The target is the asymmetrical bis(5'-nucleosyl)-tetraphosphatase of Candidatus Sungbacteria. The site considered here consists mostly of β-strands and presents both hydrophobic and charged side chains to a 66-residue minibinder.

Target sequence: MTAHIERSAGAVVFCGSGRSRRYLLLHHARKGPAPKEYWSFPKGHIEKGETSEDAARREIAEESGLWDVKIIPGFRAGERYIYTWRGKKTLKFVVWFVARTREKKITLSREHIGGVWLPYADAYKKVFYPGTKRILKKADTFLNRIAKSKTRR

Starting binder sequence: EFTFTEEDFKLFTPEESVEILAQFMIFFADEKGSPIYKQAEELFIKFAKREGVTPEEAIEKVRKKQ

Here is the predicted structure of the unmutated complex.
Amino acid sequence: MTAHIERSAGAVVFCGSGRSRRYLLLHHARKGPAPKEYWSFPKGHIEKGETSEDAARREIAEESGLWDVKIIPGFRAGERYIYTWRGKKTLKFVVWFVARTREKKITLSREHIGGVWLPYADAYKKVFYPGTKRILKKADTFLNRIAKSKTRR
Amino acid sequence: EFTFTEEDFKLFTPEESVEILAQFMIFFADEKGSPIYKQAEELFIKFAKREGVTPEEAIEKVRKKQ
């Protein structure tokens, strides 16, 4: 049995402002150690030569078709998983960004069976894993904070 | 590549970083001879020292949470 380190990047993607703000959730088909399909954010492995920001942008585009997103400065959140799958023990690090899009039309990859835009409360209920809920909450809190700063100038 | 560096922990608090490394030591205990385990152990000792705890104290704290 061999230890393995994985590094991934992803983003909480949103559109709209204030009460119209909506978060993108993608319905992932079962993959790896996950027991069944689940709703989460776009995310994938950081490839050789990529920054984590580049990987997040690429994964958003690949999984949702959203090419014209803006990563919002000042937000980064870390997550880690420890698990065993097919006899291999893995420690996985994920870096999360927040990204704005002005385009709501998504084009799903073959690995995803659904996509939806939801306000915070509904998105919070729809994501299953506690870690995903924590990331969403951090992102929403951050966006609310910078919205206040913008109105003050 | 099997590298395990301080940069992997830059988004975590010092306390979280010690906790993650302690969890690694426990979970991967059957691979103590591996290069990745040795790298993680070096970081664990360094981070624990910075936090003023012994590796043994950090591991015990994680075991109590489980």

All structures and binding outcomes described here come from computation rather than measurement. Each mutant is made from, and compared with, the best design so far, initially the starting binder.

## I20F

I20, in the binder's first helix, rests against target R80. Introduced into the binder, I20F gives a lower predicted affinity. The mutant cannot be placed reliably on the target, so it is only an inference that the ring is too bulky here.

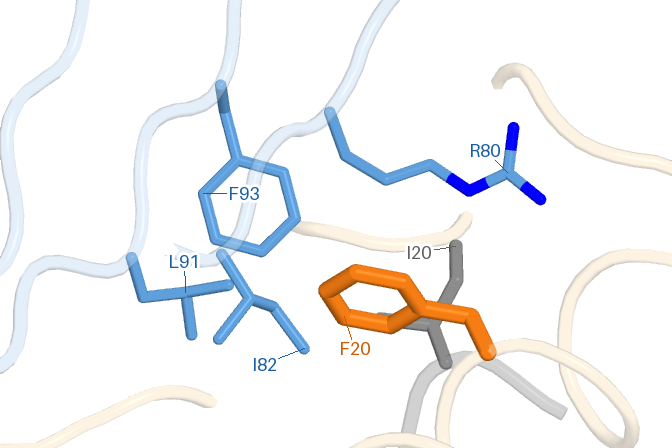
I20F near target R80, I82, L91 and F93, with the old side chain gray, the new one orange and target residues blue. The close-ups each come from a single predicted structure, whose polar contacts are dashed; the text counts only contacts that most of the models share.

## F27T

F27, in the same helix, packs against target I82, Y83, T84 and K89 and forms a backbone hydrogen bond with K89. Adding F27T is expected to weaken binding. No dependable pose emerges, but a small, polar threonine probably cannot cover the surface that the ring spans.

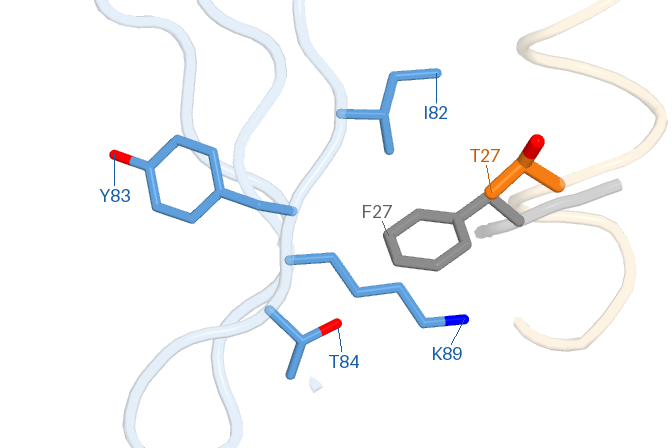
F27T with target I82, Y83, T84 and K89.

## D8G

Binder loop residue D8 forms a salt bridge with target R7 and lies against F93. In predicted affinity, D8G falls far below the best design so far. Its binding mode is unresolved; glycine removes the charge that pairs with R7 and may also loosen the loop.

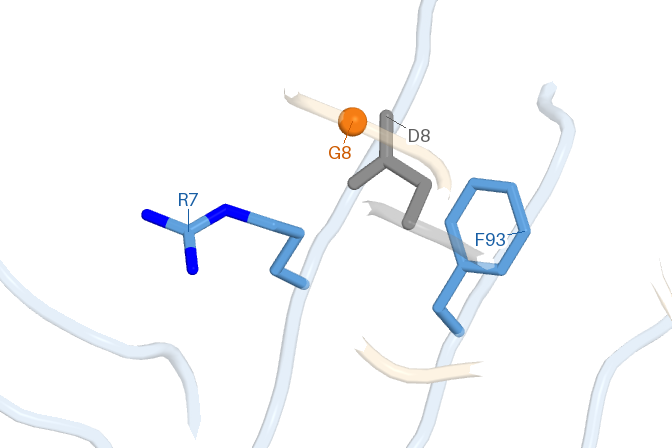
D8G with target R7 and F93.

## F2D+F24N

Binder F2, in the N-terminal loop, only grazes target A3 and H4, while F24 in the first helix contacts target L91. F2D+F24N is predicted to enhance affinity, and both substitutions are carried forward.

D2 brushes target H4 and I5, and N24 hydrogen-bonds to R80. Binder Q23 gains packing against R80, binder F28 exchanges target T90 for L91, and binder F12 loses target F93. The new hydrogen bond may help, as may removing a poorly buried ring at position 2, but the two effects cannot be separated.

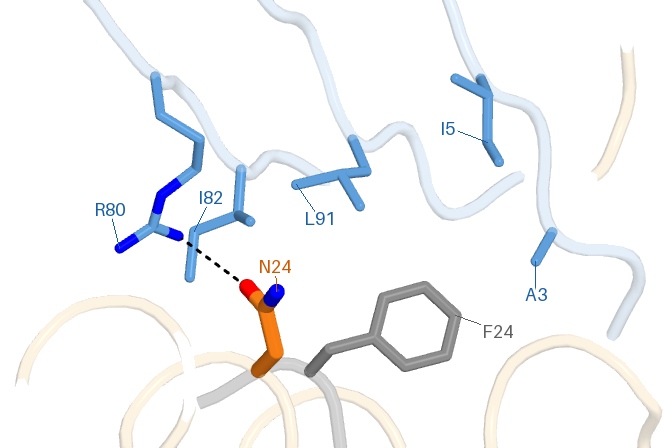
F24N with target A3, I5, R80, I82 and L91.

## L11P

Binder loop residue L11 sits against target R76, A77, G78 and V95. L11P is expected to leave the binder holding the target far less tightly. No reliable pose is found; proline probably both shortens the hydrophobic reach and constrains the backbone unfavorably.

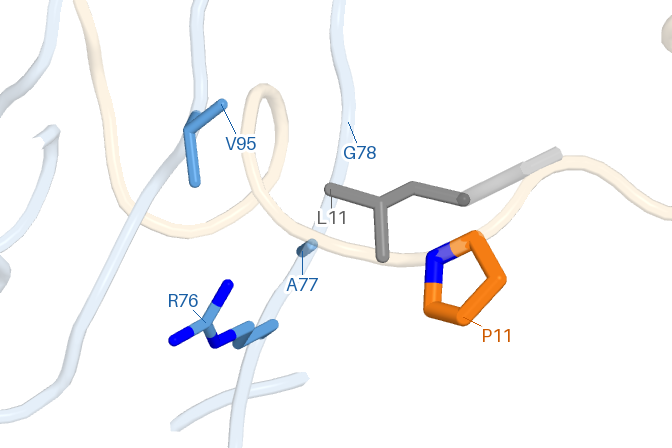
L11P laid onto the earlier design's pose, with target R76, A77, G78 and V95.

## F12P+I36E

Binder loop residue F12 lies over target G78 and E79, and I36 in the second helix meets target A3 and I5. Together, F12P+I36E give a severely compromised predicted affinity, and the complex is poorly defined. Proline may distort the loop, and glutamate may suit its nonpolar neighbors badly; either could be responsible.

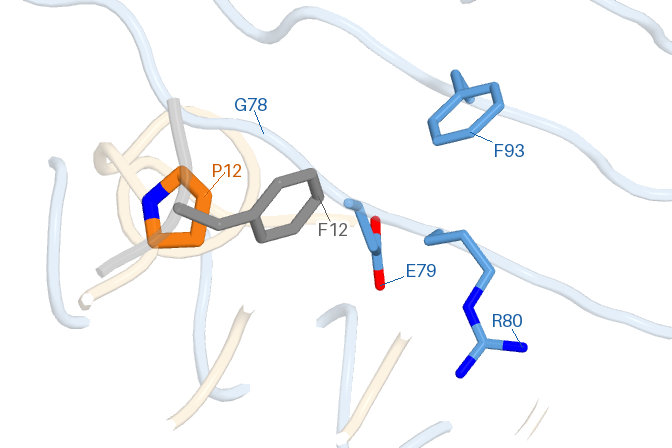
F12P laid onto the earlier design's pose, with target G78, E79, R80 and F93.

## D2Y

Binder D2 makes only glancing contact with target H4 and I5. Adding D2Y is predicted to make binding weaker. Y2 does pack against target A3 and H4, so the contacts do not explain the loss. This position may prefer an acidic residue to an aromatic one.

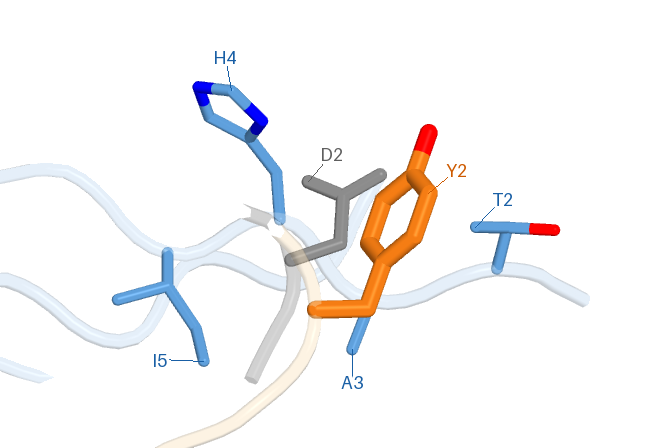
D2Y with target T2, A3, H4 and I5.

## D2E

D2E lengthens the same binder aspartate, beside target H4 and I5, by one methylene. Its computed affinity is level with that of the best design so far, and D2 stays. E2 hydrogen-bonds to the backbone of target I5 without evident benefit, perhaps because ordering a longer side chain offsets the gain.

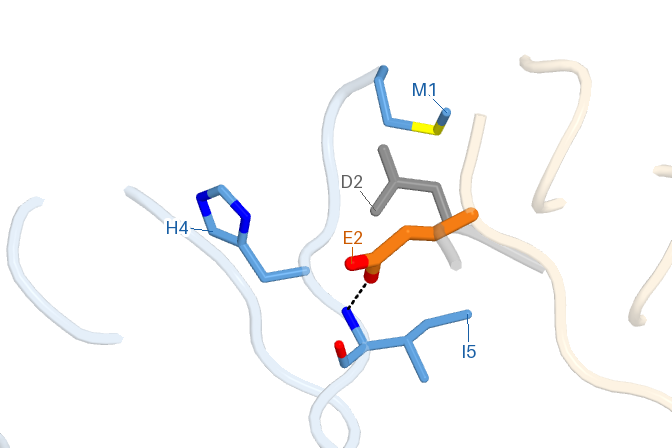
D2E with target M1, H4 and I5.

## E31L

E31, in the loop after the binder's first helix, scarcely reaches target M1, A3 and K89. E31L is predicted to enhance affinity and is carried forward. L31 packs against M1, and binder N24 gains contact with target L91. Leucine probably suits the nonpolar methionine better than a carboxylate with no firm partner does.

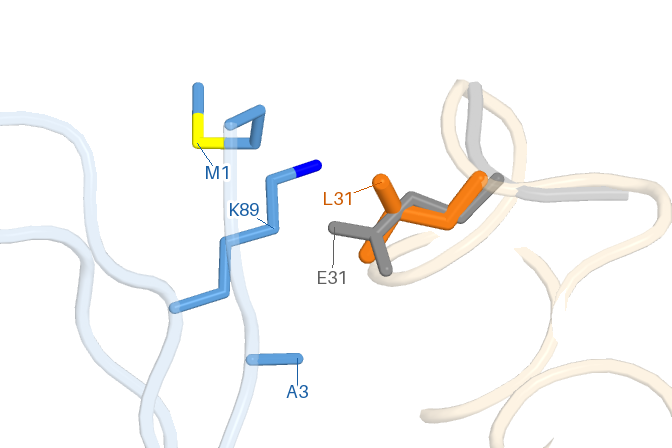
E31L with target M1, A3 and K89.

## F27A

Binder F27 now covers target I82, Y83 and K89. In the prediction, F27A leaves binding far weaker. A27 keeps the I82 contact and the backbone hydrogen bond to K89, but packing against Y83 and K89 disappears, as does that of binder N24 against target L91. The backbone bond therefore seems insufficient without the ring.

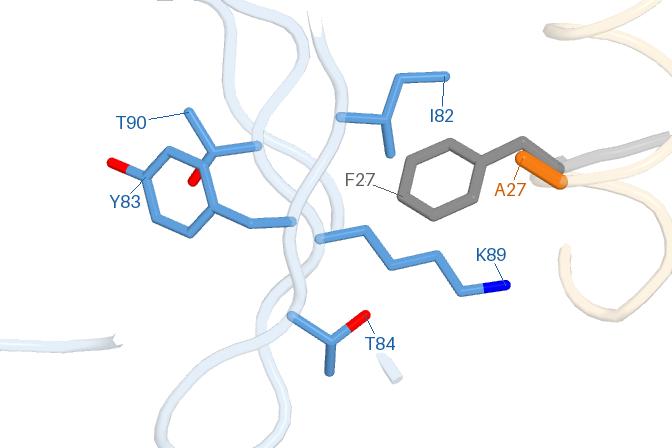
F27A with target I82, Y83, T84, K89 and T90.

## F12Q+D30Q

At this stage binder F12 contacts target G78, E79 and R80, and binder loop residue D30 forms a salt bridge with target K89. Introducing F12Q+D30Q gives a much lower predicted affinity, with no trustworthy pose. Lost aromatic packing, lost charge pairing or both could account for it.

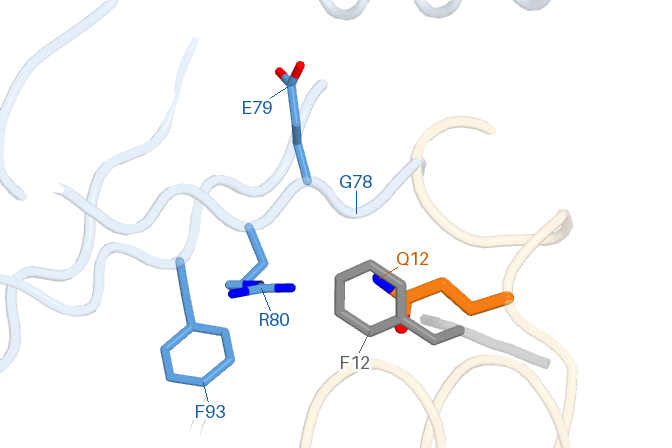
F12Q laid onto the earlier design's pose, with target G78, E79, R80 and F93.

## F4T+F27S

Binder loop residue F4 rests on target I5, L91 and F93, while F27 engages target I82, Y83 and K89. Adding F4T+F27S is expected to weaken binding greatly, and the mutant's placement is uncertain. Both rings give way to small polar groups. The earlier results at position 27 suggest that F27S could suffice, leaving the effect of F4T unknown.

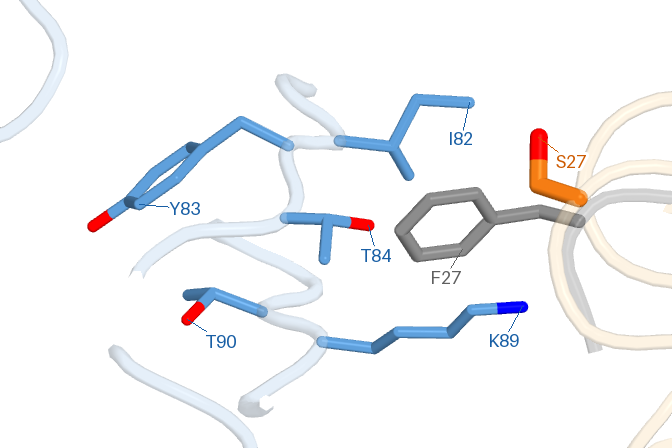
F27S laid onto the earlier design's pose, with target I82, Y83, T84, K89 and T90.

## L11I

L11I moves the branch point of the binder side chain that contacts target R76, A77, G78 and V95. The calculation places this mutant below the best design so far. I11 retains G78 and V95 but loses R76 and A77, although binder F12 regains target F93. As proline also fares poorly here, leucine's shape seems to matter beyond its hydrophobicity.

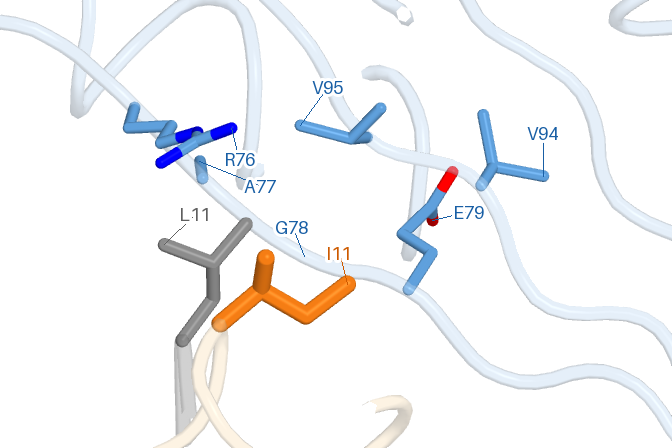
L11I with target R76, A77, G78, E79, V94 and V95.

## N24V

Binder N24 hydrogen-bonds to target R80 and touches L91. N24V is predicted to preserve affinity, and N24 is kept. V24 contacts L91 without the hydrogen bond, while binder Q23 and F28 lose their packing against R80 and L91, respectively. The bond thus appears dispensable, perhaps because valine's nonpolar surface compensates.

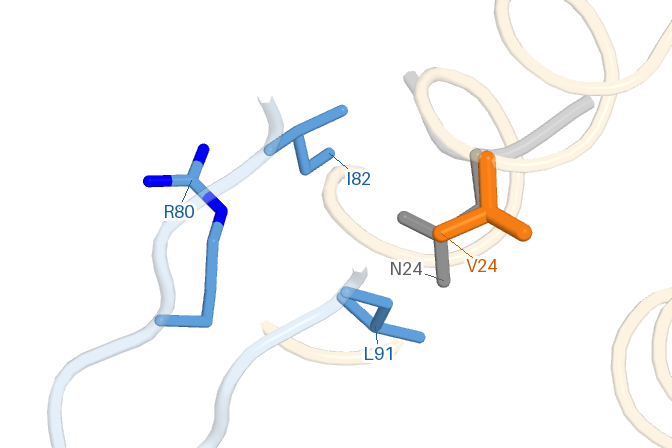
N24V with target R80, I82 and L91.

## E1I

E1, at the binder's N-terminus, has no persistent contact with the target. E1I is expected to leave binding about as tight, and it is not adopted. I1 likewise finds no stable partner, which probably explains the tolerance.

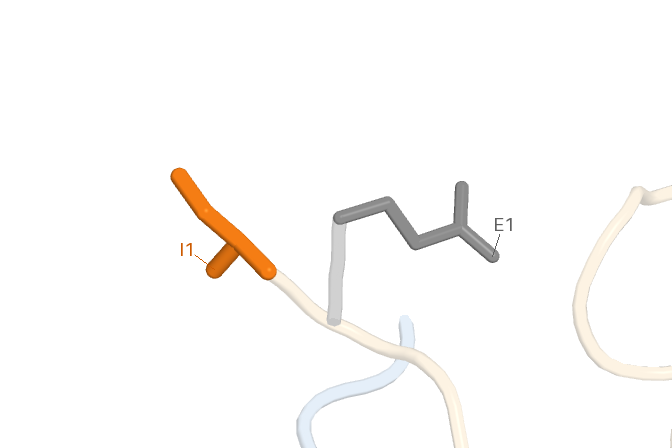
E1I, with the old binder laid onto the new pose and no target residue close enough to draw.

## D8Q+D30S

Binder D8 pairs with target R7 and touches F93, while D30 pairs with target K89. D8Q+D30S gives a sharply reduced predicted affinity, and no clear pose results. Neither replacement can form a salt bridge. The result agrees with D8G in suggesting a need for charge at position 8, but does not isolate either aspartate.

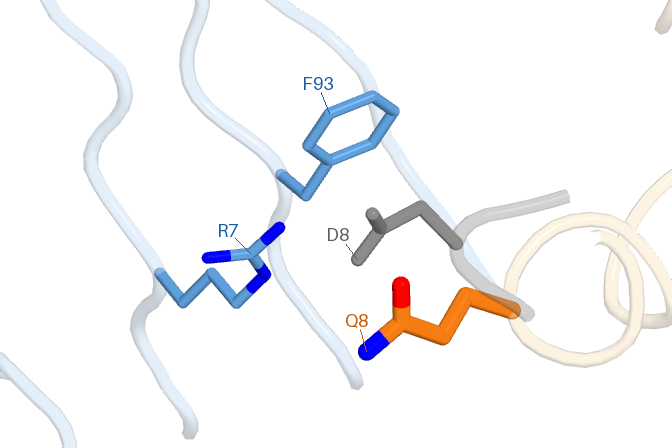
D8Q laid onto the earlier design's pose, with target R7 and F93.

## F4I

Binder F4 occupies the hydrophobic patch formed by target I5, L91 and F93. F4I is predicted to enhance affinity and is carried forward. I4 keeps I5 and L91 but loses F93, so the contacts alone do not explain the gain. A compact aliphatic side chain may fit with less strain.

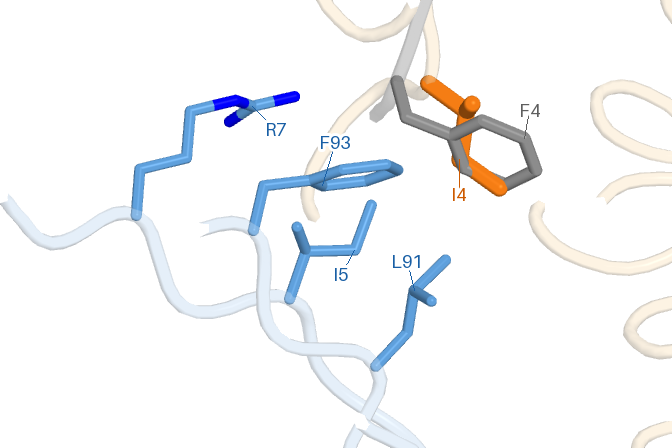
F4I with target I5, R7, L91 and F93.

## The resulting interface

The best design overall is F2D+F4I+F24N+E31L. It is predicted to bind far better than the starting binder, and its interface is modelled with confidence.

Final binder sequence: EDTITEEDFKLFTPEESVEILAQNMIFFADLKGSPIYKQAEELFIKFAKREGVTPEEAIEKVRKKQ

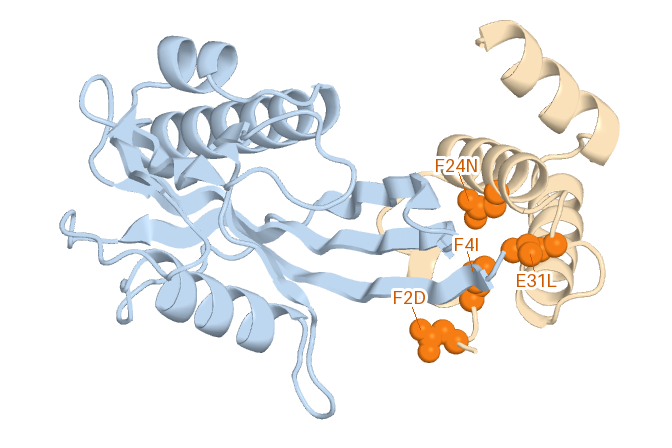
The whole final complex, with the target pale blue, the binder pale orange and side chains that differ from the start as orange spheres.

The predictions favor a binder that covers the target's strands with well-fitted hydrophobic side chains. Single substitutions support phenylalanine at binder position 27 against target I82, Y83 and K89; leucine at 11 against R76, A77, G78 and V95; isoleucine at 4 against I5 and L91; and leucine at 31 against M1. They also support aspartate at 8, opposite target R7. Binder F12, D30 and I36 appear worth keeping, although the evidence comes only from paired substitutions.

Other binder positions allow more latitude: 24 accepts asparagine or valine, 2 accepts either acidic residue, and 1 accepts glutamate or isoleucine. The predictions argue against small side chains at 27, proline or isoleucine at 11, tyrosine at 2, and removal of the negative charge facing target R7.